What makes a binder better against a Gcp-like domain-containing protein

The target is a Gcp-like domain-containing protein from Candidatus Berkelbacteria, and the sequence shown may be just one domain of it.

Target sequence: MKAKIIINTCENPATIKYCKNGELVSLISWDQKKDKADSLILKIDRLLRTKHLTPADVDFEIDEFCPSGSYTGHRIGVSVVNAINFSFGHKKRFSARYGMEPKITKKSSNYRS

Starting binder, a 79-residue minibinder: NYSNYYGLSEEEQRTVRRLKRISKNLLALYRAATIAFIDGELEQNADELSPEEIRELREYRAYLLEELRRTAPELYPYF

This is the structural model for those sequences.
């Protein structure tokens, strides 16, 4: 498994990068505002079919930090990546983290480890 | 005994394994598993989301569920 698929749905246009042996092989980009419903999952499926890969053959990754951009788009991307990785036995999981902290309830003031 | 750390609980894991046995359609599996993770987001983090963000996640979930009903109805009852 030397292939990676790197997802970015925090920014617009959104991107899918297919990398093999550390080199970018292809880049898919789309306007999330026009194609937002089913575009990510369909584009992943189409990419895998075109490359004759299954999700088990590829590590799906996403940058956990969304420094500025779509909060919901980022959460959707993280959910899709985690769902596929889990379904096909990959152990990596990602959390949606934001460059600007969302307003977390102040009741917790701080949490400790 | 696994603790559910961040991904899917044991129950959800069993569901995904069953879905894989029932459906040979990878696209349907991606959609079904994504619904499960969106449900987890909405249950665990709803208070941190704006009404617009919740609406958008619910709209995406509804779209995925409708696609399952049309293209992989055997998976629909699990949601």
């Amino acid at each position: 498994m030397k292939a990676k698929i790197i997802i970015n749905t925090c920014e617009n246009p959104a991107t899918i990068k297919y990398c093999k042996n550390g080199e970018l092989v292809s880049l898919i980009s789309w306007d999330q505002k026009k194609d937002k419903a089913d575009s990510l999952i369909l584009k992943i499926d189409r990419l895998l079919r075109t490359k004759h890969l299954t999700p088990a053959d590829v590590d799906f990754e996403i940058d956990e930090f969304c420094p500025s951009g779509s909060y919901t788009g980022h959460r959707i991307g993280v959910s899709v990546v985690n769902a596929i990785n889990f379904s096909f036995g990959h152990k990596k999981r990602f959390s949606a983290r934001y460059g600007m902290e969302p307003k977390i309830t102040k009741k917790s003031s701080n949490y400790r480890s | 005994n696994y603790s559910n750390y961040y991904g899917l609980s044991e129950e959800e894991q069993r569901t995904v394994r069953r879905l894989k046995r029932i459906s040979k359609n990878l696209l349907a599996l991606y959609r079904a598993a994504t619904i499960a993770f969106i449900d987890g987001e909405l249950e665990q983090n709803a208070d941190e989301l704006s009404p617009e963000e919740i609406r958008e996640l619910r709209e995406y979930r509804a779209y995925l569920l409708e696609e399952l009903r049309r293209t992989a109805p055997e998976l629909y009852p699990y949601f």

Nothing here was measured in a lab: the structures are computed, and each effect is called from how favorably a structure prediction model rates the interface.

The first mutant carries Y6→F. Y6 sits in the loop ahead of the binder's first helix, where its ring rests against the target's S95. The mutation keeps the ring and removes only the hydroxyl. Y6→F is worth a look, because it is predicted not to move binding to the target. F6 keeps the same contact with S95, which suggests that the hydroxyl contributes little here. The starting design remains the best design so far.

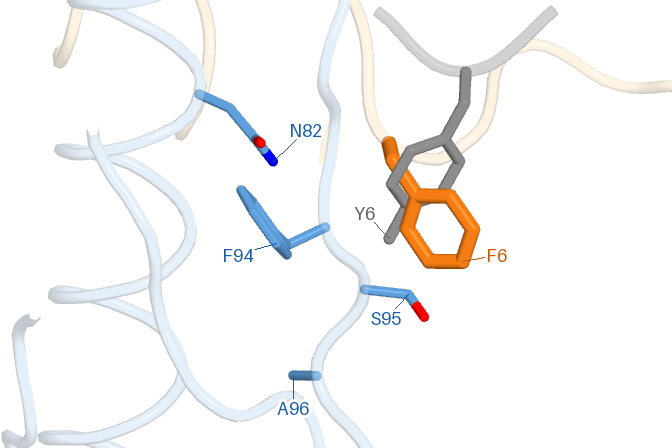
Close-up of Y6→F near the target's N82, F94, S95 and A96, with the old side chain in gray, the new one in orange and the target's residues in blue. Throughout, dashed lines are the polar contacts of just the one model drawn; some don't hold up in repeat predictions, and the text doesn't count them.

The next mutant combines V16→Q/A33→W/T34→E. V16, on helix 1, packs against the target's F86 and S87. A33 and T34 are neighbors on helix 2: A33 lies against the target's A83, and T34 against its I41 and V80. Benchmarked against the best design so far, the V16→Q/A33→W/T34→E variant is predicted to rank lower for binding. The model doesn't settle on a placement for it, so there are no new contacts to read. A plausible reason is that the three together put polar groups and extra bulk among mostly greasy neighbors, but nothing separates their shares. The starting design is kept.

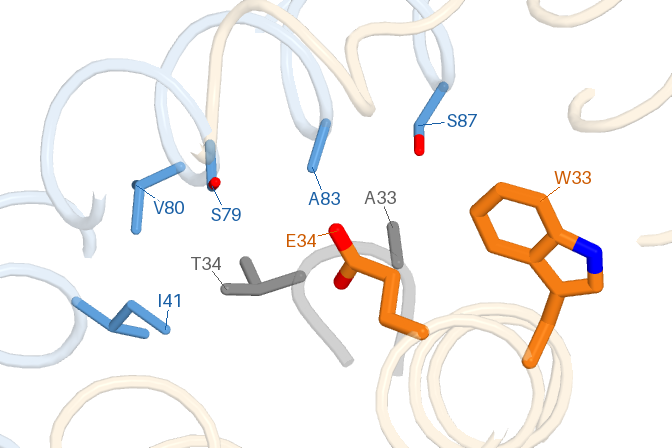
Close-up of A33→W and T34→E, with the variant laid onto the earlier design's pose, near the target's I41, S79, V80, A83 and S87.

L29→H/A33→E stays on helix 2. L29 packs against the target's S87 and F88, and A33 again touches A83. In comparison to the best design so far, the binder carrying L29→H/A33→E shows a large predicted loss of affinity for the target. Its position at the interface can't be read with any confidence. Both mutations swap a nonpolar side chain for a more polar one, which probably suits this greasy stretch poorly, though the pair can't be split. The starting design still stands.

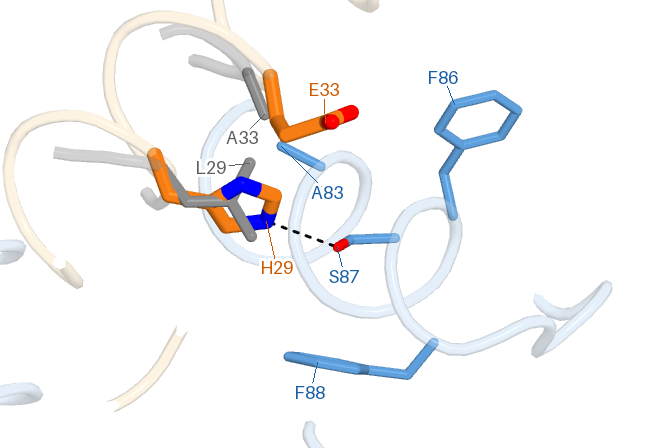
Close-up of L29→H and A33→E near the target's A83, F86, S87 and F88.

L64→R moves to helix 3, where L64 packs against the target's I41. Arginine is longer and carries a positive charge. The predicted verdict on L64→R is reduced binding. The model gives no dependable placement for R64. The likely cost is the loss of a greasy contact with isoleucine, which a charged side chain replaces poorly. The best design so far is unchanged.

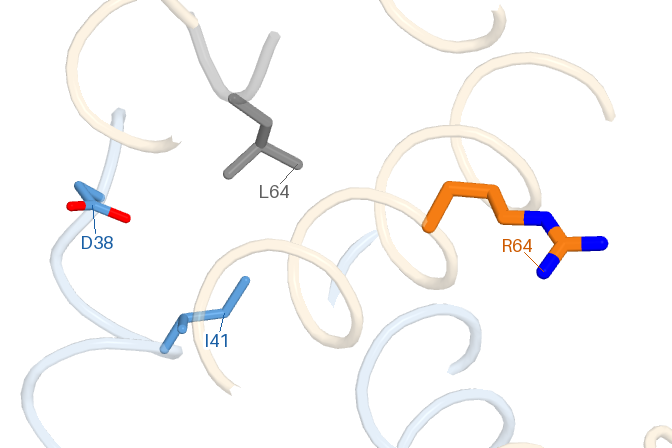
Close-up of L64→R, with the variant laid onto the earlier design's pose, near the target's D38 and I41.

Y6→F/T34→K/E53→Q brings back the first mutation with two others. Y6 touches the target's S95, T34 packs against I41 and V80, and E53, at the start of helix 3, lies against Y71. Our calculations indicate that Y6→F/T34→K/E53→Q strongly disfavors complex formation with the target. No reliable pose comes with that prediction. Since Y6→F alone was neutral in this same design, suspicion falls on T34→K, E53→Q or the two together. Lysine brings a charge toward nonpolar I41 and V80, while glutamine gives one up. The starting design carries on.

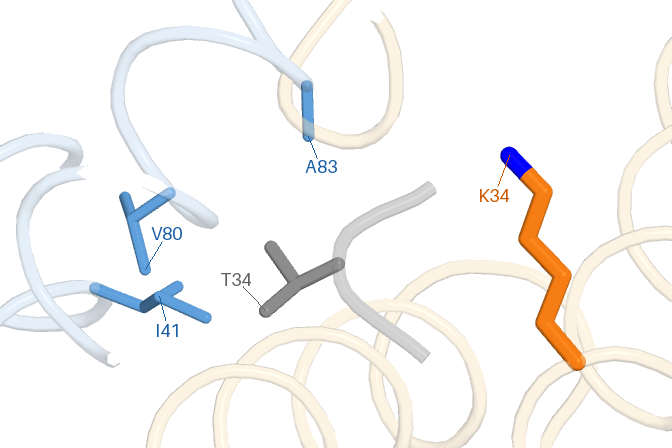
Close-up of T34→K, with the variant laid onto the earlier design's pose, near the target's I41, V80 and A83.

L27→Y tests a helix 2 leucine that packs against the target's I41, L42 and D45. Tyrosine is larger, aromatic and tipped with a hydroxyl. Within the binder, the L27→Y change is predicted to decrease affinity for the target sharply. The model can't place the mutant confidently, so how Y27 would sit is unknown. Its extra size may simply not fit where leucine did. The starting design stays in place.

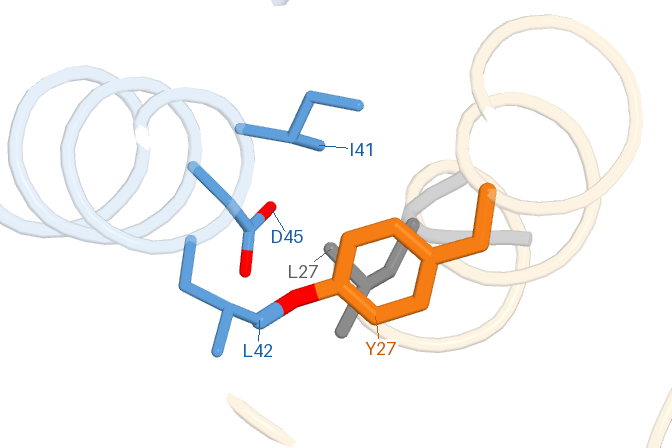
Close-up of L27→Y near the target's I41, L42 and D45.

R31→Y concerns another helix 2 residue. R31 forms a salt bridge with the target's D38 and also packs against I41. Tyrosine could still offer a surface to I41, but it has no positive charge. R31→Y is worth a look, because it is predicted to impair binding to the target. No trustworthy new contacts emerge. The lost salt bridge is the simplest explanation, since tyrosine can't replace it. The starting design is again retained.

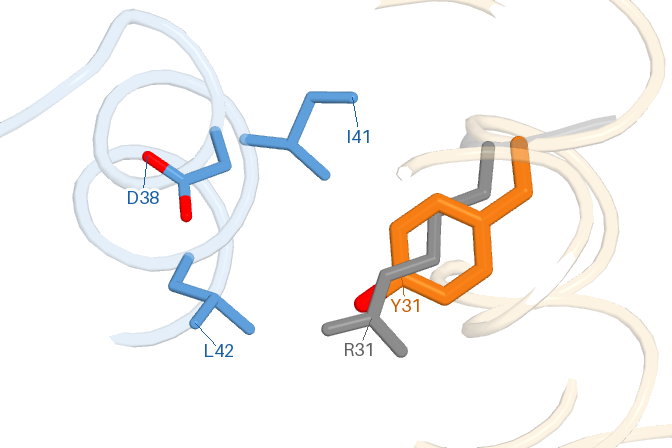
Close-up of R31→Y near the target's D38, I41 and L42.

L8→F returns to the loop before helix 1, where L8 packs against the target's F86. Phenylalanine is also greasy, but larger and aromatic. Benchmarked against the best design so far, the L8→F variant is predicted to rank higher for binding. F8 still packs against F86, now ring to ring, and may offer it more nonpolar surface. The pose shifts too: K20 adds packing on F88, E53 gains a salt bridge with R75, and E41 trades its salt bridge with R75 for one with R93, while L49 loses its contact with R75. L8→F is carried forward, and this mutant becomes the best design so far.

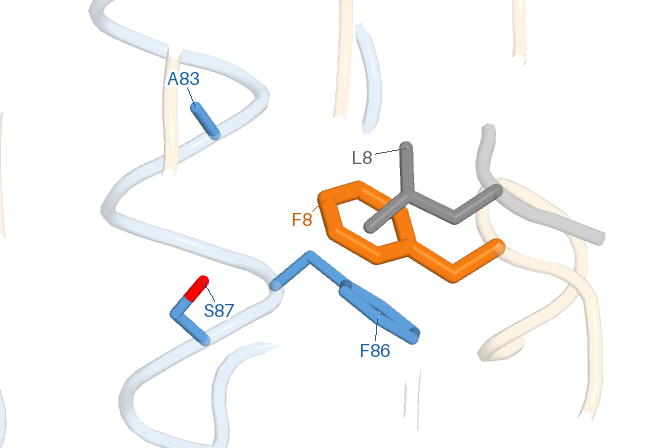
Close-up of L8→F near the target's A83, F86 and S87.

Y6→D/L27→F/E53→D is built on that new design. There, Y6 only grazes the target's R93, L27 packs against I41, L42 and D45, and E53 both packs against R75 and forms a salt bridge with it. In comparison to the best design so far, the binder carrying Y6→D/L27→F/E53→D shows a large predicted loss of affinity for the target. D6 has no lasting contact, F27 keeps only D45, and D53 just brushes Y71 and T72. The salt bridge between R31 and D38 disappears as well. Aspartate's shorter side chain may explain why D53 misses R75, but the overall loss can't be pinned on one mutation. The L8→F design remains the best.

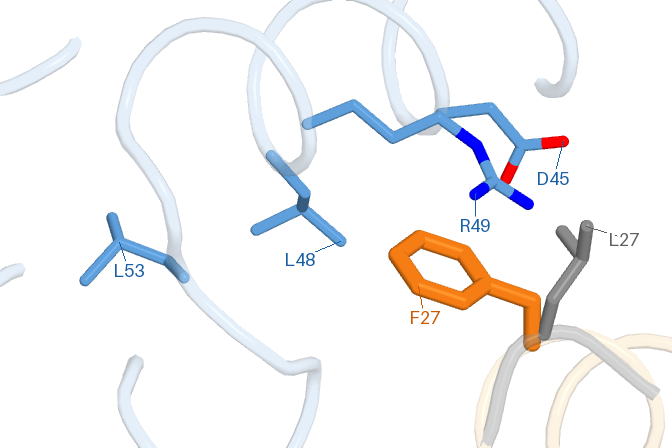
Close-up of L27→F, with the old binder laid onto the new pose, near the target's D45, L48, R49 and L53.

Y6→F now gets a second hearing, alone, in the L8→F design. Y6 makes only a glancing contact with the target's R93 here. The predicted verdict on Y6→F is strongly reduced binding. F6 grazes R93 much as Y6 did, so its own contact doesn't explain the drop. What changes is elsewhere: the salt bridges from E41 to R93 and from E53 to R75 are gone. Losing those paired charges may account for the result, though why this mutation would disturb them is unclear. Y6→F is not carried forward from this round.

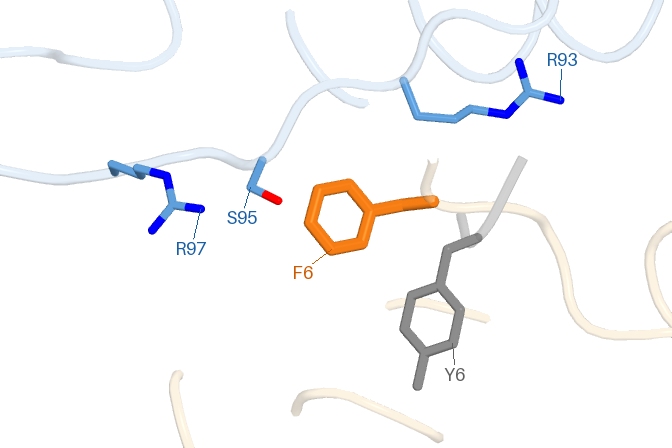
Close-up of Y6→F, with the old binder laid onto the new pose, near the target's R93, S95 and R97.

Y6→F/Y60→F pairs the same loop mutation with one on helix 3. Y6 still grazes R93, while Y60 packs against the target's I76 and V80. Our calculations indicate that Y6→F/Y60→F favors complex formation with the target. F6 now packs properly on R93, and F60 adds A37 and D38 to its contacts with I76 and V80. E41 reaches both R75 and R93, and E67 no longer crowds D38, which carries the same negative charge. A less polar ring probably suits the nonpolar residues around position 60. Y60→F was never tried alone, however, so the gain belongs to the pair. Both mutations are carried forward in the new best design so far.

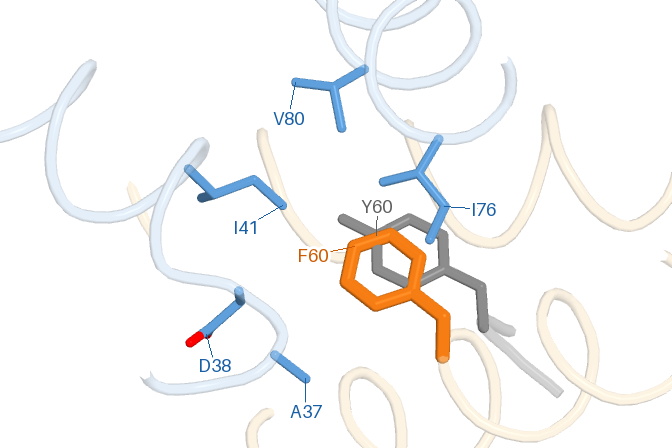
Close-up of Y60→F near the target's A37, D38, I41, I76 and V80.

I38→W changes a helix 2 residue that barely meets the target's S79. Tryptophan is far bulkier than isoleucine. Within the binder, the I38→W change is predicted to decrease affinity for the target markedly. W38 finds no stable contact of its own. Meanwhile, G7 loses a backbone hydrogen bond to R93, F8 its packing on R93, and L29 its packing on F88. The added bulk may disturb the way the binder sits. The previous best stays.

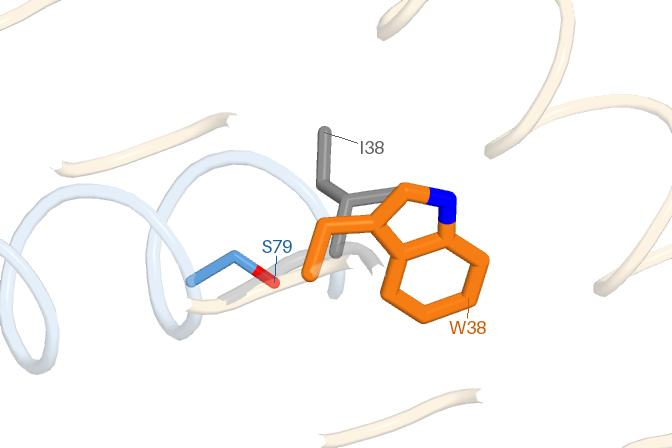
Close-up of I38→W near the target's S79.

Y5→P/F37→Q/E41→Q spans the first loop and helix 2. Y5 has no steady contact with the target. F37 packs against S79, N82 and R93, and E41 forms salt bridges with R75 and R93. Y5→P/F37→Q/E41→Q is worth a look, because it is predicted to impair binding to the target severely. The model offers no clear pose. Glutamine at 41 can't keep the salt bridges, a natural suspect, but this mutant alone can't single it out. The best design so far doesn't change.

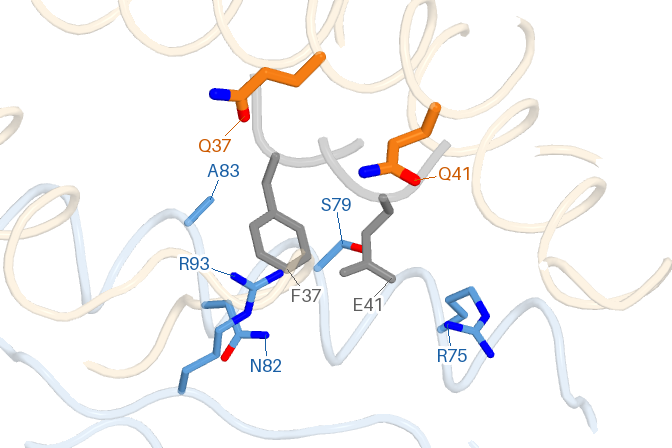
Close-up of F37→Q and E41→Q, with the variant laid onto the earlier design's pose, near the target's R75, S79, N82, A83 and R93.

Y5→P/F37→Q repeats two of those mutations and leaves E41 as glutamate. Benchmarked against the best design so far, the Y5→P/F37→Q variant is predicted to rank equally for binding. P5 still lacks a steady contact. Q37 packs against S79, N82 and A83, exchanging R93 for A83, while K20 loses S87 and L29 loses F88. Glutamine appears able to stand in for phenylalanine at this mixed, partly polar spot. Set beside the previous mutant, this points to E41→Q as what tips the triple into a loss. The best design so far is kept.

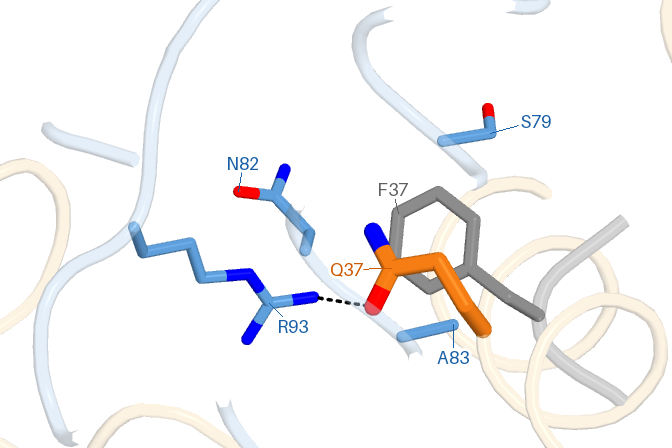
Close-up of F37→Q near the target's S79, N82, A83 and R93.

F37→Q/E41→Q makes the complementary comparison, with Y5 left alone. F37 touches S79, N82 and R93, and E41 bridges to R75 and R93. In comparison to the best design so far, the binder carrying F37→Q/E41→Q shows a large predicted loss of affinity for the target. Its interface can't be placed reliably. The proline is therefore not needed for the loss, and E41→Q remains the common thread. Giving up a negative charge beside two arginines is a sensible explanation. The earlier best carries on.

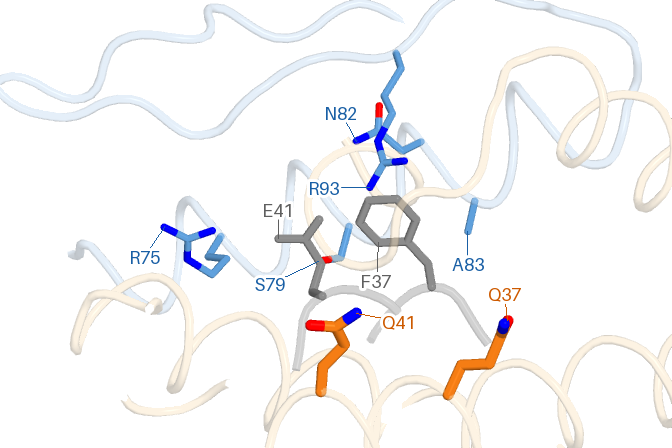
Close-up of F37→Q and E41→Q, with the variant laid onto the earlier design's pose, near the target's R75, S79, N82, A83 and R93.

T34→I/F37→A/Y63→R changes two helix 2 residues and one on helix 3. T34 packs against the target's V80, F37 against S79, N82 and R93, and Y63 against A37 and D38, with a hydrogen bond to D38. The predicted verdict on T34→I/F37→A/Y63→R is strongly reduced binding. No convincing pose appears. Alanine is too small to replace much of F37's packing, and R63 gives up tyrosine's ring, but the three effects remain tangled. None of these mutations is kept.

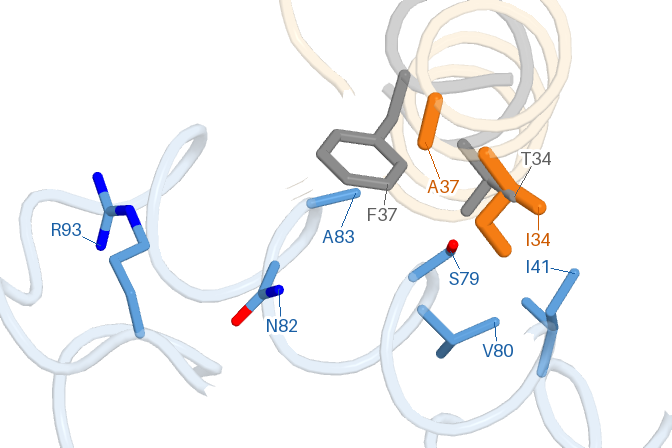
Close-up of F37→A and T34→I near the target's I41, S79, V80, N82, A83 and R93.

F6→Y/F8→L/K20→R restores two starting residues and alters a third. F6 packs on R93, F8 on N82, F86 and R93, and K20 packs on S87 while its side chain hydrogen-bonds to that residue's backbone. Our calculations indicate that F6→Y/F8→L/K20→R is neutral toward complex formation with the target. Y6 loses its steady contact, L8 keeps only F86, and G7's backbone hydrogen bond to R93 goes. R20 keeps the hydrogen bond to S87 and adds packing on F88. Arginine keeps lysine's positive charge, and its added contact may offset the losses. The best design so far keeps F6, F8 and K20.

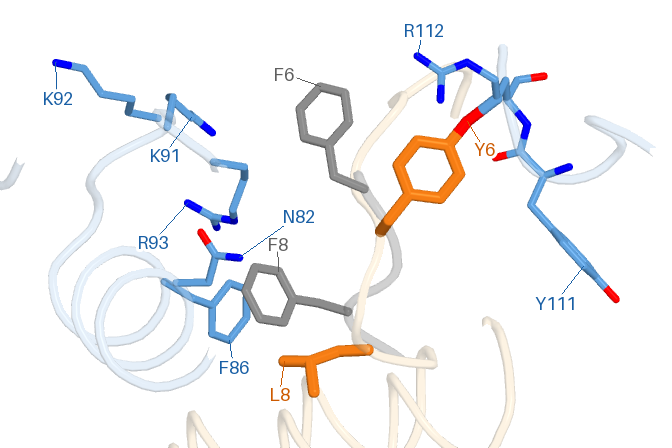
Close-up of F8→L and F6→Y near the target's N82, F86, K91, K92, R93, Y111 and R112.

Y30→F/F37→Q/Y76→A mutates two helix 2 residues and one on helix 4. Y30 packs against the target's I41, D45, P55, I84 and F88. F37 touches S79, N82 and R93, and Y76 has no steady contact. Within the binder, the Y30→F/F37→Q/Y76→A change is predicted to increase affinity for the target. F30 keeps all of its old contacts and adds I44 and L48, while Q37 packs on S79 and A83 and A76 stays clear of the target. The less polar ring at 30 probably suits its largely greasy surroundings, but no variant isolates it. There are costs too: G7 and F8 lose their contacts with R93, L29 loses F88, and E67 again sits near like-charged D38. All three mutations are carried forward.

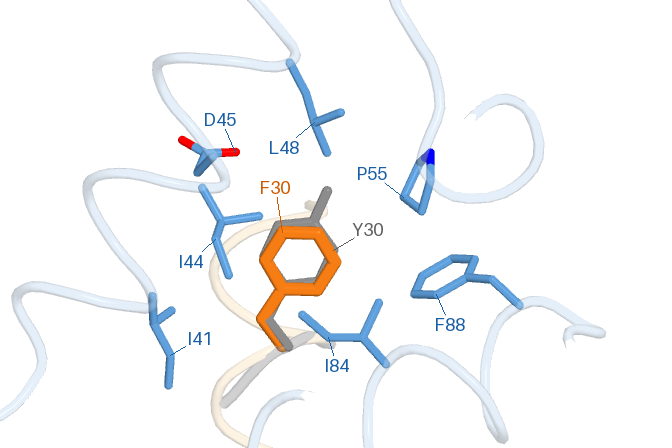
Close-up of Y30→F near the target's I41, I44, D45, L48, P55, I84 and F88.

That last mutant is the overall best. It differs from the start by Y6→F, L8→F, Y30→F, F37→Q, Y60→F and Y76→A, and its predicted binding is far better than the starting design's.

Final binder: NYSNYFGFSEEEQRTVRRLKRISKNLLALFRAATIAQIDGELEQNADELSPEEIRELREFRAYLLEELRRTAPELAPYF

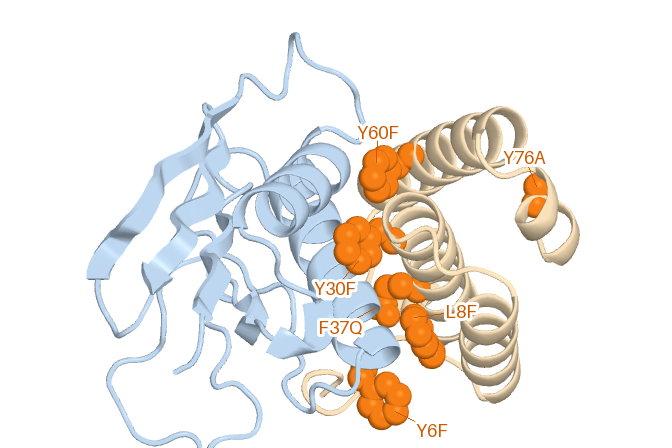
The whole final complex, with the target in pale blue, the binder in pale orange, and the side chains that differ from the start as orange spheres.

What does this target want from a binder? The predictions favor a greasy core on helix 2, set among the target's I41, I44, L48, P55, I84 and F88. Phenylalanine at 30 fills it in the final design, though its gain came in company. Leucine is favored at 27, where tyrosine lost heavily and phenylalanine appeared only in a losing combination. On helix 3, L64 is favored over arginine beside I41, and F60 looks promising near A37 and I76, always with F6 as its partner.

Charges matter around that core. The predictions favor a positive side chain at 31 to meet D38. They also favor glutamate at 41, near R75 and R93, although that contact isn't prominent in the final model. Glutamate at 53 pairs with R75 there, and both replacements tried fell in losing groups. At 20, either lysine or arginine seems able to reach the backbone of S87.

Other positions call for more caution. Phenylalanine at 8 helped when introduced alone, yet a later combination that returned it to leucine held level. The effect of Y6→F depends on the rest of the design. Position 37 accepts glutamine, but alanine there appeared only in a losing group.

The predictions advise against tryptophan at 38, and give reason to be wary of large or charged side chains at 33 and of the glutamate, lysine and isoleucine tried at 34, all seen only in combinations. E67, close to D38 and sharing its negative charge, is an untested spot that may leave room for improvement.